Nanobody substitutions against archaeal ribosomal protein L18e, step by step

Target, 50S ribosomal protein L18e from Archaea (possibly one domain of it): MKDSFATAVTEELQRAGRGKDAKFLGNISRLMSKPRKNLASVNLAKLDRITKKGEVVVVPGKLLGTGLLAHKLEIYSFGASKAAVEGVEKAGGSISPILELVKKHPKGTGVRIIK

Starting binder, a nanobody (VHH) of 126 residues: QVQLVESGGGLVQAGDSLRLSCAASGRTFKFFASGWFRQALGKEREFVAVILSSSDITYYTDSVKGRFTISRDNAKNTVYLQMNSLKPEDTAVYYCARLLTYGIPLDEINDEDAYWGQGTQVTVSS

Folding the sequences together gives this model.
């Protein structure tokens, strides 16, 4: 069961996704509406294997630090472990809270969703 | 490395106010939320207050609602806890935290999900 903190974040994404050109944010909100146990869990090894340098990625769940990421990514997630943050930063990339998608990538053009 | 420096604790009388501050320094990456937790002697650490990094959404544990206010100054990388109408029950070590997740219940946050300060003692005498 999601607590009201996570629910408030998901509802803010849903609100932002009601615009004419904001289907992407609505889709992200729907993915985040799953029970906590069903949310995505993605580690650095998987990201390294399936992405290329410079991509913009959304993880609708938690990013885990297992493995090595050897290239730069711009990542948005619902959560991350300390090891994941450090691994992404060491590769020259960034992790941001998923709520920042509203300002940074509202239409989702070129953004990959990885789960 | 991220370093969190807490200040503002001390010994006060019931009914007094204190303002805690927590400045973040070192490597900067975006946090998801900032918060205060406290641990009284012989008890488990408990959630006190949290504020999201990119909005004004706040949450408080029931025992401090209406008395405590969390706020932030993004230019200074600092988070504040204004504590009014202090009671002896508020006596605890107060820990500042920068959270890396929205999706874990606040009473389940552990060391991998946050960066923690060293704590500042608040003691409220009756």
């Amino acid at each position: 069961m999601k607590d009201s903190f996570a629910t408030a974040v998901t509802e803010e994404l849903q609100r932002a996704g009601r615009g004419k050109d904001a289907k992407f944010l609505g889709n992200i909100s729907r993915l985040m509406s799953k029970p906590r146990k069903n949310l995505a869990s993605v580690n650095l090894a998987k990201l390294d294997r399936i992405t290329k340098k410079g991509e913009v990625v959304v993880v609708p769940g938690k990013l885990l630090g297992t493995g090595l990421l050897a290239h730069k990514l711009e990542i948005y997630s619902f959560g991350a472990s300390k090891a994941a943050v450090e691994g992404v930063e060491k590769a020259g990339g960034s992790i941001s809270p998923i709520l920042e998608l509203v300002k940074k990538h509202p239409k989702g053009t070129g953004v990959r969703i990885i789960k | 490395q991220v370093q969190l420096v807490e200040s503002g604790g001390g010994l006060v009388q019931a009914g007094d106010s204190l303002r805690l501050s927590c400045a973040a320094s070192g490597r900067t990456f975006k946090f998801f939320a900032s918060g205060w937790f406290r641990q009284a002697l012989g008890k488990e650490r408990e959630f006190v207050a949290v504020i999201l990094s990119s909005s004004d959404i706040t949450y408080y544990t029931d025992s401090v609602k209406g008395r405590f206010t969390i706020s932030r100054d993004n230019a200074k990388n600092t988070v504040y806890l204004q504590m009014n109408s202090l009671k002896p029950e508020d006596t605890a070590v107060y820990y500042c935290a920068r959270l890396l997740t929205y999706g874990i219940p606040l009473d389940e946050i552990n060391d991998e999900d946050a960066y923690w300060g060293q704590g500042t003692q608040v003691t409220v005498s009756s």

L18e is a protein of the large ribosomal subunit. Binder numbers run sequentially along the chain shown, not by an antibody scheme. Nobody has measured affinity for any of these designs: the structures and the binding outcomes below are all computed predictions.

The target site has a greasy centre and a charged rim. Phe5, Val9, Phe78, Pro97 and Ile98 form most of the centre, while Arg36, Lys62, Lys82, Glu89 and Glu100 supply charge around it. In the starting model, binder Tyr102, in CDR3, sat on the centre, and Phe32, in CDR1, covered Phe78 and Pro97. Binder Arg27 paired with target Glu89, Glu108 with Arg36, and Asp113 with Lys62. Each step below was tried on the best design so far, called the reference.

1. The Tyr102Lys plus Glu108Thr variant was predicted to bind the target much worse, so the starting design stayed the reference. Both positions are in CDR3. Tyr102 had rested on target Phe5, Val9, Phe78, Pro97, Ile98 and Leu99, and Glu108 had formed a salt bridge with Arg36. The model could not place either new side chain reliably. A charged lysine probably suited that greasy patch poorly, though the pair does not show how much each substitution cost.

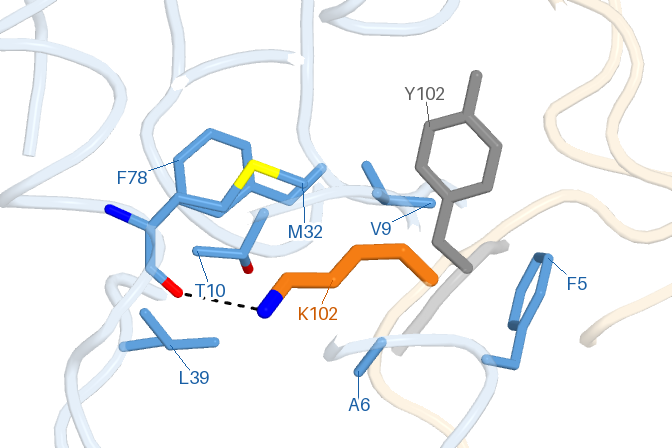
Close-up of Tyr102Lys, with the old side chain in gray, the new one in orange, and target residues including Phe5, Val9, Met32 and Phe78 in blue. These views use one predicted model apiece and draw its polar contacts as dashes; a bond that most other predictions lack is treated as absent in the text.

2. Relative to the reference, Phe32Ile and Tyr59Gly made the nanobody a poorer predicted binder of the target, and they were dropped. Phe32 (CDR1) had covered Ser77, Phe78, Gly79, Ser96 and Pro97; isoleucine kept only Pro97. Tyr59 (CDR2) had contacted Ser4 and Phe5 and hydrogen-bonded to the backbone of Ser4, all of which glycine gave up. The likely reason is lost side-chain surface, but the two losses came together.

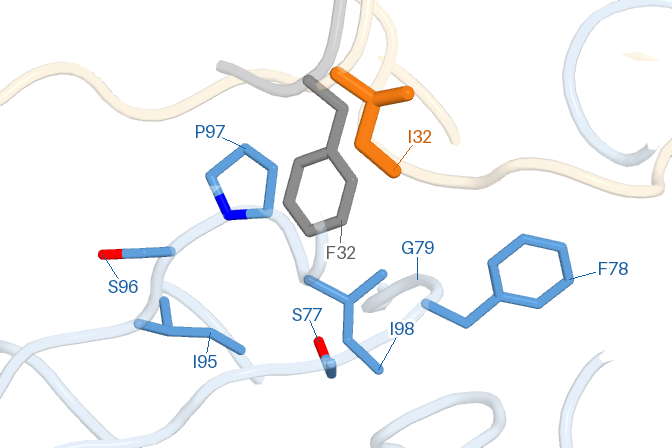
Close-up of Phe32Ile, with target residues including Ser77, Phe78, Ser96 and Pro97.

3. In terms of binding the target, Leu100Trp with Thr101Tyr presumably made the nanobody inferior to the reference, which was kept. Both residues are in CDR3. Trp100 held on to leucine's contacts with Lys82 and Val85, kept the backbone pairing with Ala80, and added packing on Ala80. Tyr101 gained Lys62, Phe78 and Gly79, where threonine had made only slight contact. Elsewhere, Lys30 lost its packing on Glu100 and Tyr59 its hydrogen bond to Ser4. On local contacts alone this should not have looked worse, so the cause stays open.

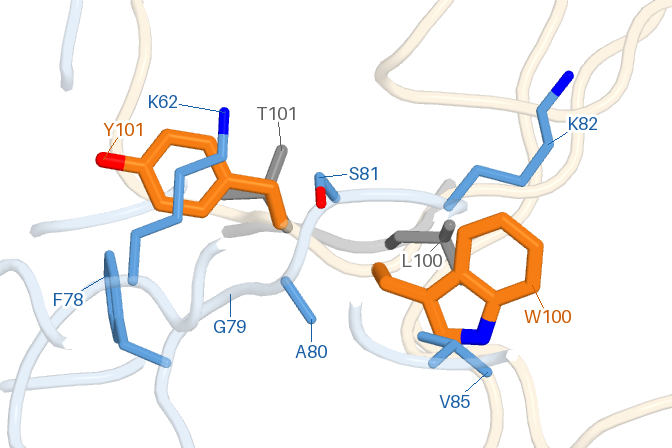
Close-up of Leu100Trp and Thr101Tyr, with target residues including Lys62, Phe78, Lys82 and Val85.

4. For Leu106Tyr with Glu108Asp, the predicted binding outlook was neutral, about level with the reference, and the pair was not carried forward. In CDR3, Tyr106 settled against Asp3, Ser4 and Phe5, where leucine had only grazed Asp3. Asp108, one carbon shorter than glutamate, no longer held Arg36. A gain in packing may have offset the lost salt bridge, but the pair cannot confirm that.

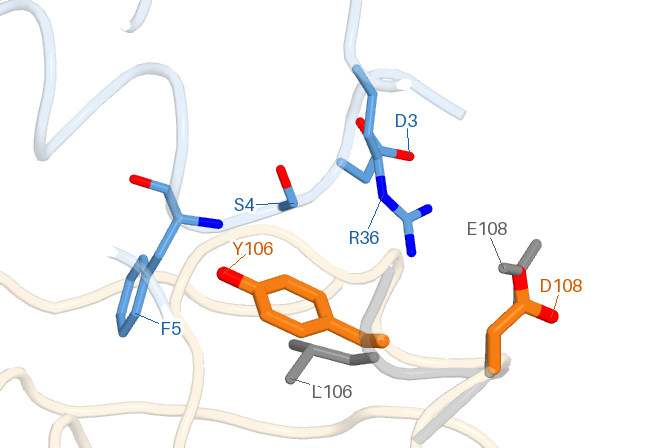
Close-up of Leu106Tyr and Glu108Asp, with target residues Asp3, Ser4, Phe5 and Arg36.

5. With Gly103Tyr and Asp107Glu, the overall complex seemed more tightly bound in the prediction, and this design became the new reference. Position 103, in CDR3, had offered no side chain and only slight contact. Tyr103 lay across Arg36, Leu39, Lys62 and Phe78. Residue 107 had no steady contact before or after. The new aromatic surface is the likelier source of the gain, although the substitutions were not tested apart.

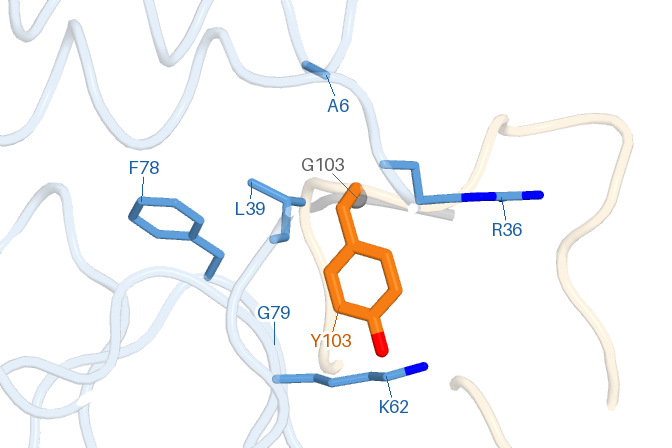
Close-up of Gly103Tyr, with target residues including Arg36, Leu39, Lys62 and Phe78.

6. The Thr101Asn plus Ile104Val variant was predicted to bind the target better, and it replaced the reference. Neither CDR3 side chain changed much: residue 101 still touched Phe5, Phe78 and Gly79 lightly, and residue 104 stayed close to Arg36, now also near Ser4. The visible change was next door, where the backbone of Tyr102 gained hydrogen bonds with Ser4, Phe5 and Ala6. The small substitutions may have let the loop settle closer, but which one mattered is unknown.

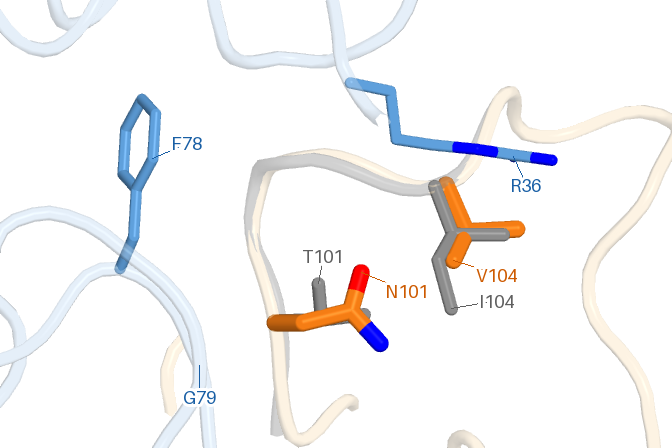
Close-up of Thr101Asn and Ile104Val, with target residues Arg36, Phe78 and Gly79.

7. Relative to the reference, Tyr103Phe and Glu107Ser made the nanobody a poorer predicted binder, so neither was kept. Tyr103 had packed on Arg36, Leu39, Lys62, Phe78 and Gly79. Phe103 kept Leu39 and Phe78, picked up Met32 and Gly61, and let go of the two basic residues. Ser107 gained a hydrogen bond to Asp3 that did not rescue the pair. Losing tyrosine's polar hydroxyl near charged neighbours may have hurt.

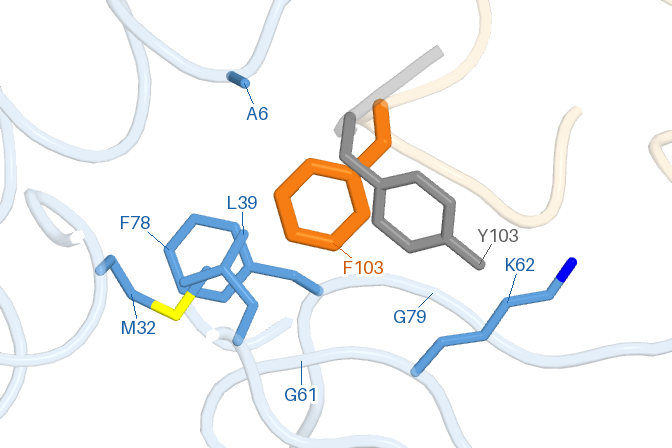
Close-up of Tyr103Phe, with target residues including Met32, Leu39, Lys62 and Phe78.

8. In terms of binding the target, Ser54Ala with Tyr115Trp was presumably on par with the reference, which stayed in place. Ser54 (CDR2) had packed on Leu99 and hydrogen-bonded to Glu100; alanine kept the packing but could not keep that bond. At 115, in CDR3, tryptophan rested on Lys82 just as tyrosine had. A new salt bridge between binder Glu108 and target Lys2 may have helped balance the loss.

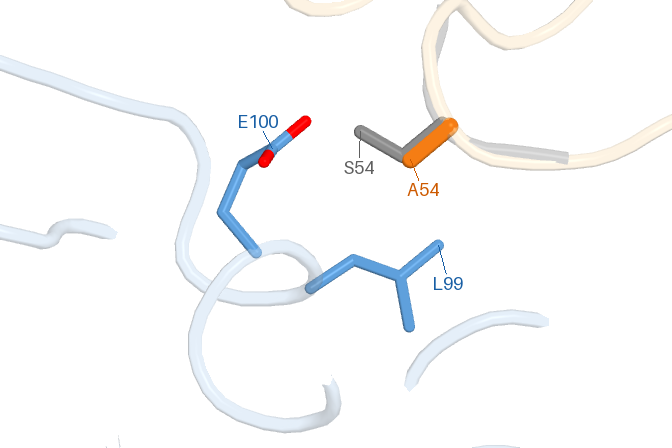
Close-up of Ser54Ala, with target residues Leu99 and Glu100.

9. For Leu106Ala with Tyr115Ala, the predicted binding outlook was negative, and the reference held. Leu106 had packed on Phe5, and alanine there found no steady partner. Tyr115 had covered Lys82, while alanine only grazed it. Both substitutions in CDR3 trimmed a large side chain to a small one, so lost contact surface is a reasonable explanation, with no way to divide it between them.

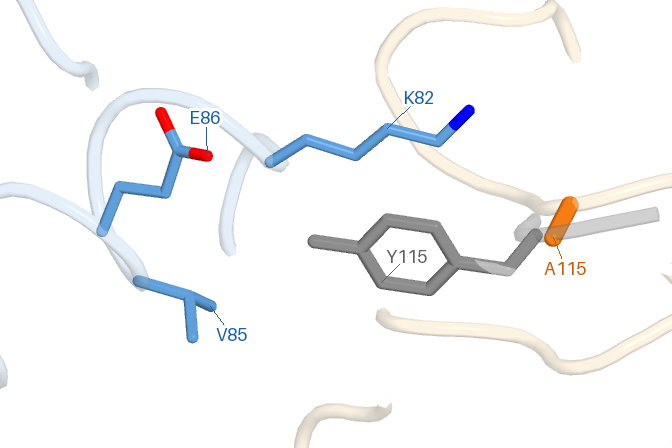
Close-up of Tyr115Ala, with target residues Lys82, Val85 and Glu86.

10. With Tyr102Phe and Tyr103Ile, the overall complex seemed more loosely bound in the prediction, and the pair was set aside. Phe102 kept the packing on Phe5, Val9, Phe78, Pro97 and Ile98 and added Met32, but the backbone hydrogen bonds at that position with Ser4, Phe5 and Ala6 disappeared. Ile103 still touched Arg36, Leu39, Lys62 and Phe78. Both substitutions removed a hydroxyl, so greasy contact alone was perhaps not enough here.

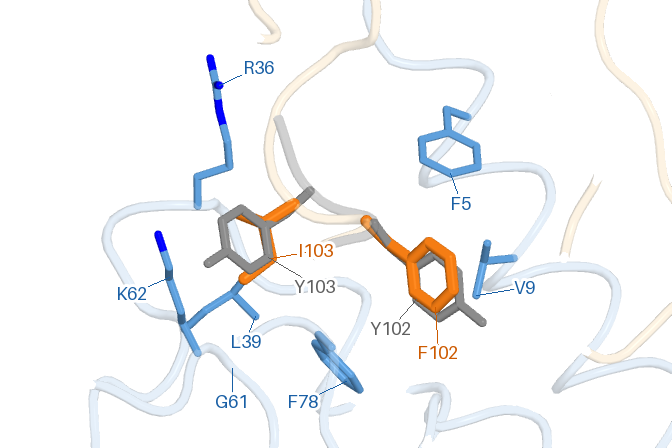
Close-up of Tyr102Phe and Tyr103Ile, with target residues including Phe5, Val9, Arg36 and Phe78.

11. The Phe29Leu plus Val104Asp variant was predicted to bind the target about as well, and the reference did not change. Leu29 (CDR1) kept phenylalanine's packing on Val85 and added Glu89. Asp104 (CDR3) formed a salt bridge with Arg36, where valine had made only slight contact. Opposite charges make that bridge sensible, yet no overall gain was predicted. The backbone of Tyr102 lost its hydrogen bond to Ser4, which may be part of the reason.

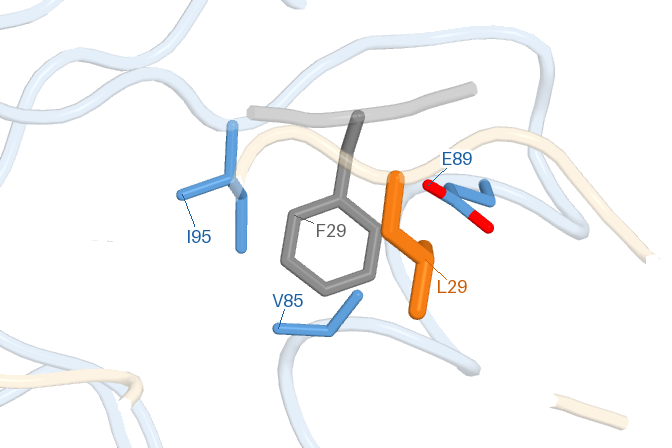
Close-up of Phe29Leu, with target residues Val85, Glu89 and Ile95.

12. Relative to the reference, Leu99Asn and Tyr102Met made the nanobody a much poorer predicted binder, and both were rejected. Leu99 (CDR3) had packed on Phe5; Asn99 instead hydrogen-bonded to the backbone of Ala80. Met102 kept Phe5, Val9, Phe78 and Pro97 but lost Ile98 and most of the backbone bonding there. Leu100 next door also lost its backbone pairing with Ala80. A polar asparagine is probably a poor partner for Phe5, though methionine may share the blame.

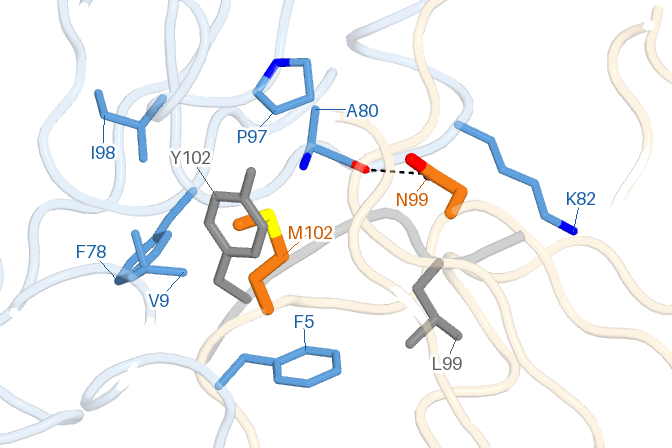
Close-up of Tyr102Met and Leu99Asn, with target residues including Phe5, Phe78, Ala80 and Ile98.

13. In terms of binding the target, Leu99Asn with Tyr103Gly presumably made the nanobody far inferior to the reference, which was kept. Asn99 again traded Phe5 for a hydrogen bond to the backbone of Ala80, and Leu100 again lost its pairing there. Gly103 surrendered the packing on Leu39, Lys62, Phe78 and Gly79, leaving slight contact with Ala6 and Arg36. Removing two greasy or aromatic side chains at once plausibly explains the size of the drop, but not the share of each.

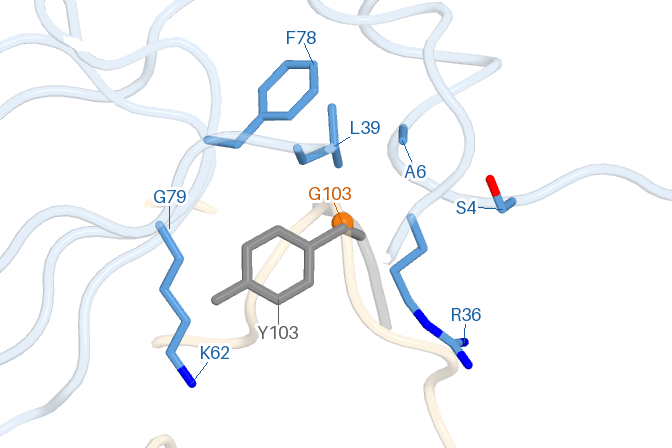
Close-up of Tyr103Gly, with target residues including Arg36, Leu39, Lys62 and Phe78.

14. For Leu52Ile with Ile109Trp, the predicted binding outlook was positive, and this design became the reference. Ile52 (CDR2) packed on Phe5 as leucine had. Residue 109, in CDR3, had made no steady contact, whereas Trp109 packed on Phe5. A large aromatic side chain against a phenylalanine is favourable chemistry, so tryptophan is the likelier contributor, although this step did not separate the two.

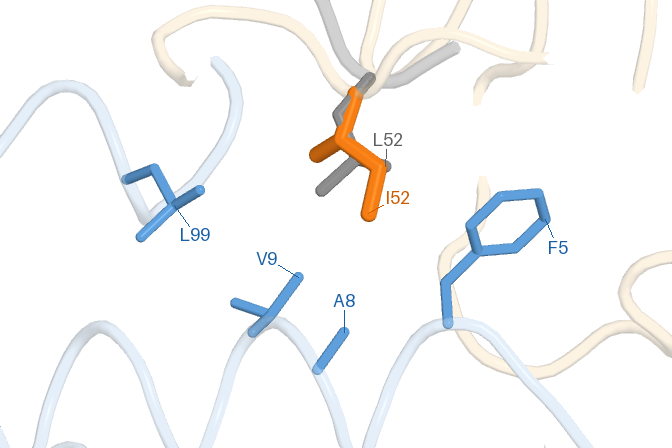
Close-up of Leu52Ile, with target residues Phe5, Ala8, Val9 and Leu99.

15. With Ser53Arg and Tyr102Trp, the overall complex seemed much more loosely bound in the prediction, so the reference remained. Trp102 held Phe5, Val9 and Phe78 but lost tyrosine's contacts with Met32, Pro97 and Ile98, along with the backbone pairing with Ala6. Arg53 (CDR2) found no steady contact, where serine had only brushed Leu99. The larger tryptophan may not have fitted the space tyrosine filled.

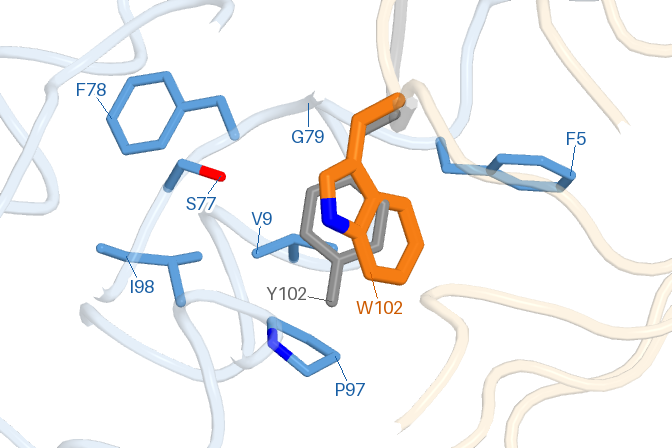
Close-up of Tyr102Trp, with target residues including Phe5, Val9, Phe78 and Pro97.

16. The Tyr59Phe plus Leu100Tyr variant was predicted to bind the target much worse, and it went no further. Phe59 (CDR2) swapped Lys2 for Ser4, Phe5 and Ala8, which looks like a gain. Tyr100 (CDR3) kept Val85 and the backbone pairing with Ala80 but lost Lys82. Binder Ala33 and Leu99 also came away from Phe5. A bulky ring at 100 may have disturbed its surroundings, but these contacts do not fully account for so large a drop.

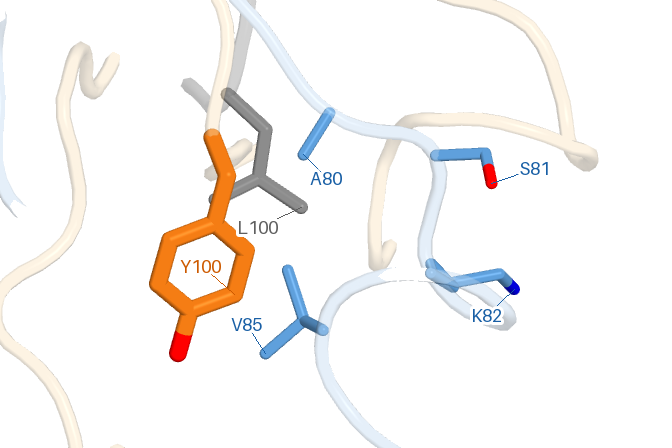
Close-up of Leu100Tyr, with target residues Ala80, Ser81, Lys82 and Val85.

17. Relative to the reference, Trp109Ile and Glu112Tyr made the nanobody a poorer predicted binder, and neither was adopted. Ile109 lost tryptophan's packing on Phe5. Residue 112, also in CDR3, made only slight contact with Lys82 before and after. Binder Glu108 recovered its salt bridge with Arg36, without restoring the prediction. The lost aromatic contact is the plainest candidate.

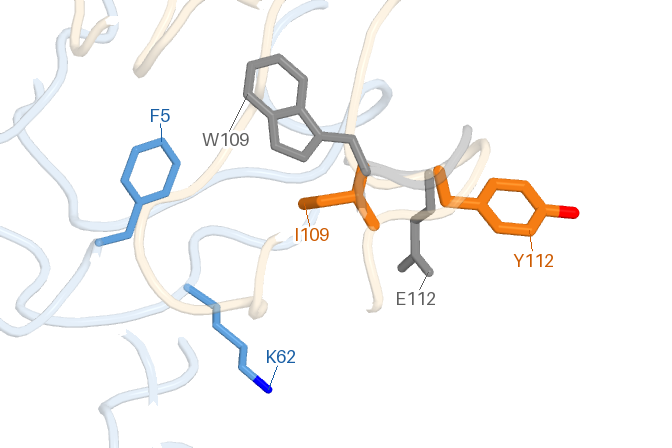
Close-up of Glu112Tyr and Trp109Ile, with target residues Phe5 and Lys62.

18. In terms of binding the target, Val104Ile with Trp109Ile was presumably inferior to the reference, which stood. Ile109 again had no steady contact. Val104 had packed on Phe5, while Ile104 only skimmed Asp3, Phe5 and Arg36. Tyr59 regained a hydrogen bond to the backbone of Ser4, which did not compensate. Less packing on Phe5 from two neighbouring positions is a fair explanation.

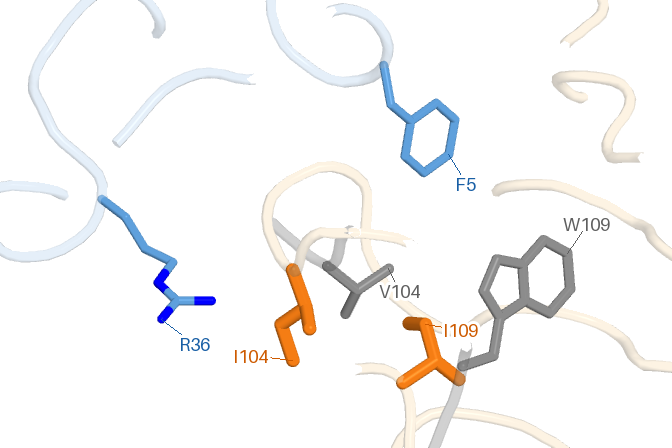
Close-up of Val104Ile and Trp109Ile, with target residues Phe5 and Arg36.

The best design overall was the one from step 14, predicted to bind far better than the starting nanobody. It carries Leu52Ile, Thr101Asn, Gly103Tyr, Ile104Val, Asp107Glu and Ile109Trp.

Final binder: QVQLVESGGGLVQAGDSLRLSCAASGRTFKFFASGWFRQALGKEREFVAVIISSSDITYYTDSVKGRFTISRDNAKNTVYLQMNSLKPEDTAVYYCARLLNYYVPLEEWNDEDAYWGQGTQVTVSS

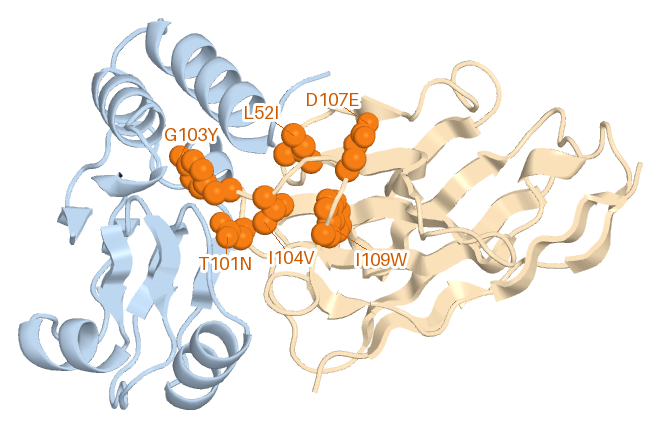
The whole final complex, with the target in pale blue, the binder in pale orange, and the side chains that differ from the start as orange spheres.

What does this target want from a binder? The predictions favor a CDR3 that covers the greasy centre with well-fitted side chains. Position 102 looks the most demanding: tyrosine sat on Phe5, Val9, Phe78, Pro97 and Ile98, and lysine, phenylalanine, methionine and tryptophan all came out worse, though always alongside another substitution. Position 103 also favors tyrosine, reaching Leu39 and Phe78; glycine, phenylalanine and isoleucine all appeared in weaker predicted designs.

Phe5 wants greasy or aromatic company. Tryptophan at 109 came with a gain, and going back to isoleucine came with a loss beside two different partners. Leucine at 99 is worth keeping, since asparagine there accompanied two large drops. At 100, keep leucine; both larger aromatics tried there fared worse in their pairs. An aromatic at 115 suits Lys82, and a sizeable side chain at 106 seems safer than alanine. In CDR1, phenylalanine at 32 is the cautious choice, while 29 seems to accept leucine.

At the rim, Asp113 opposite Lys62 and Arg27 beside Glu89 make sense by charge, but neither was varied. Extra polar contacts were less dependable: losing the Glu108 bridge to Arg36 or the Ser54 bond to Glu100 came with no net predicted loss in one pair each, and a new bridge from Asp104 brought no gain. The main things to avoid are charged or polar side chains facing Phe5 and the greasy centre, small residues where a large one already packs, and the assumption that a bigger ring is always better.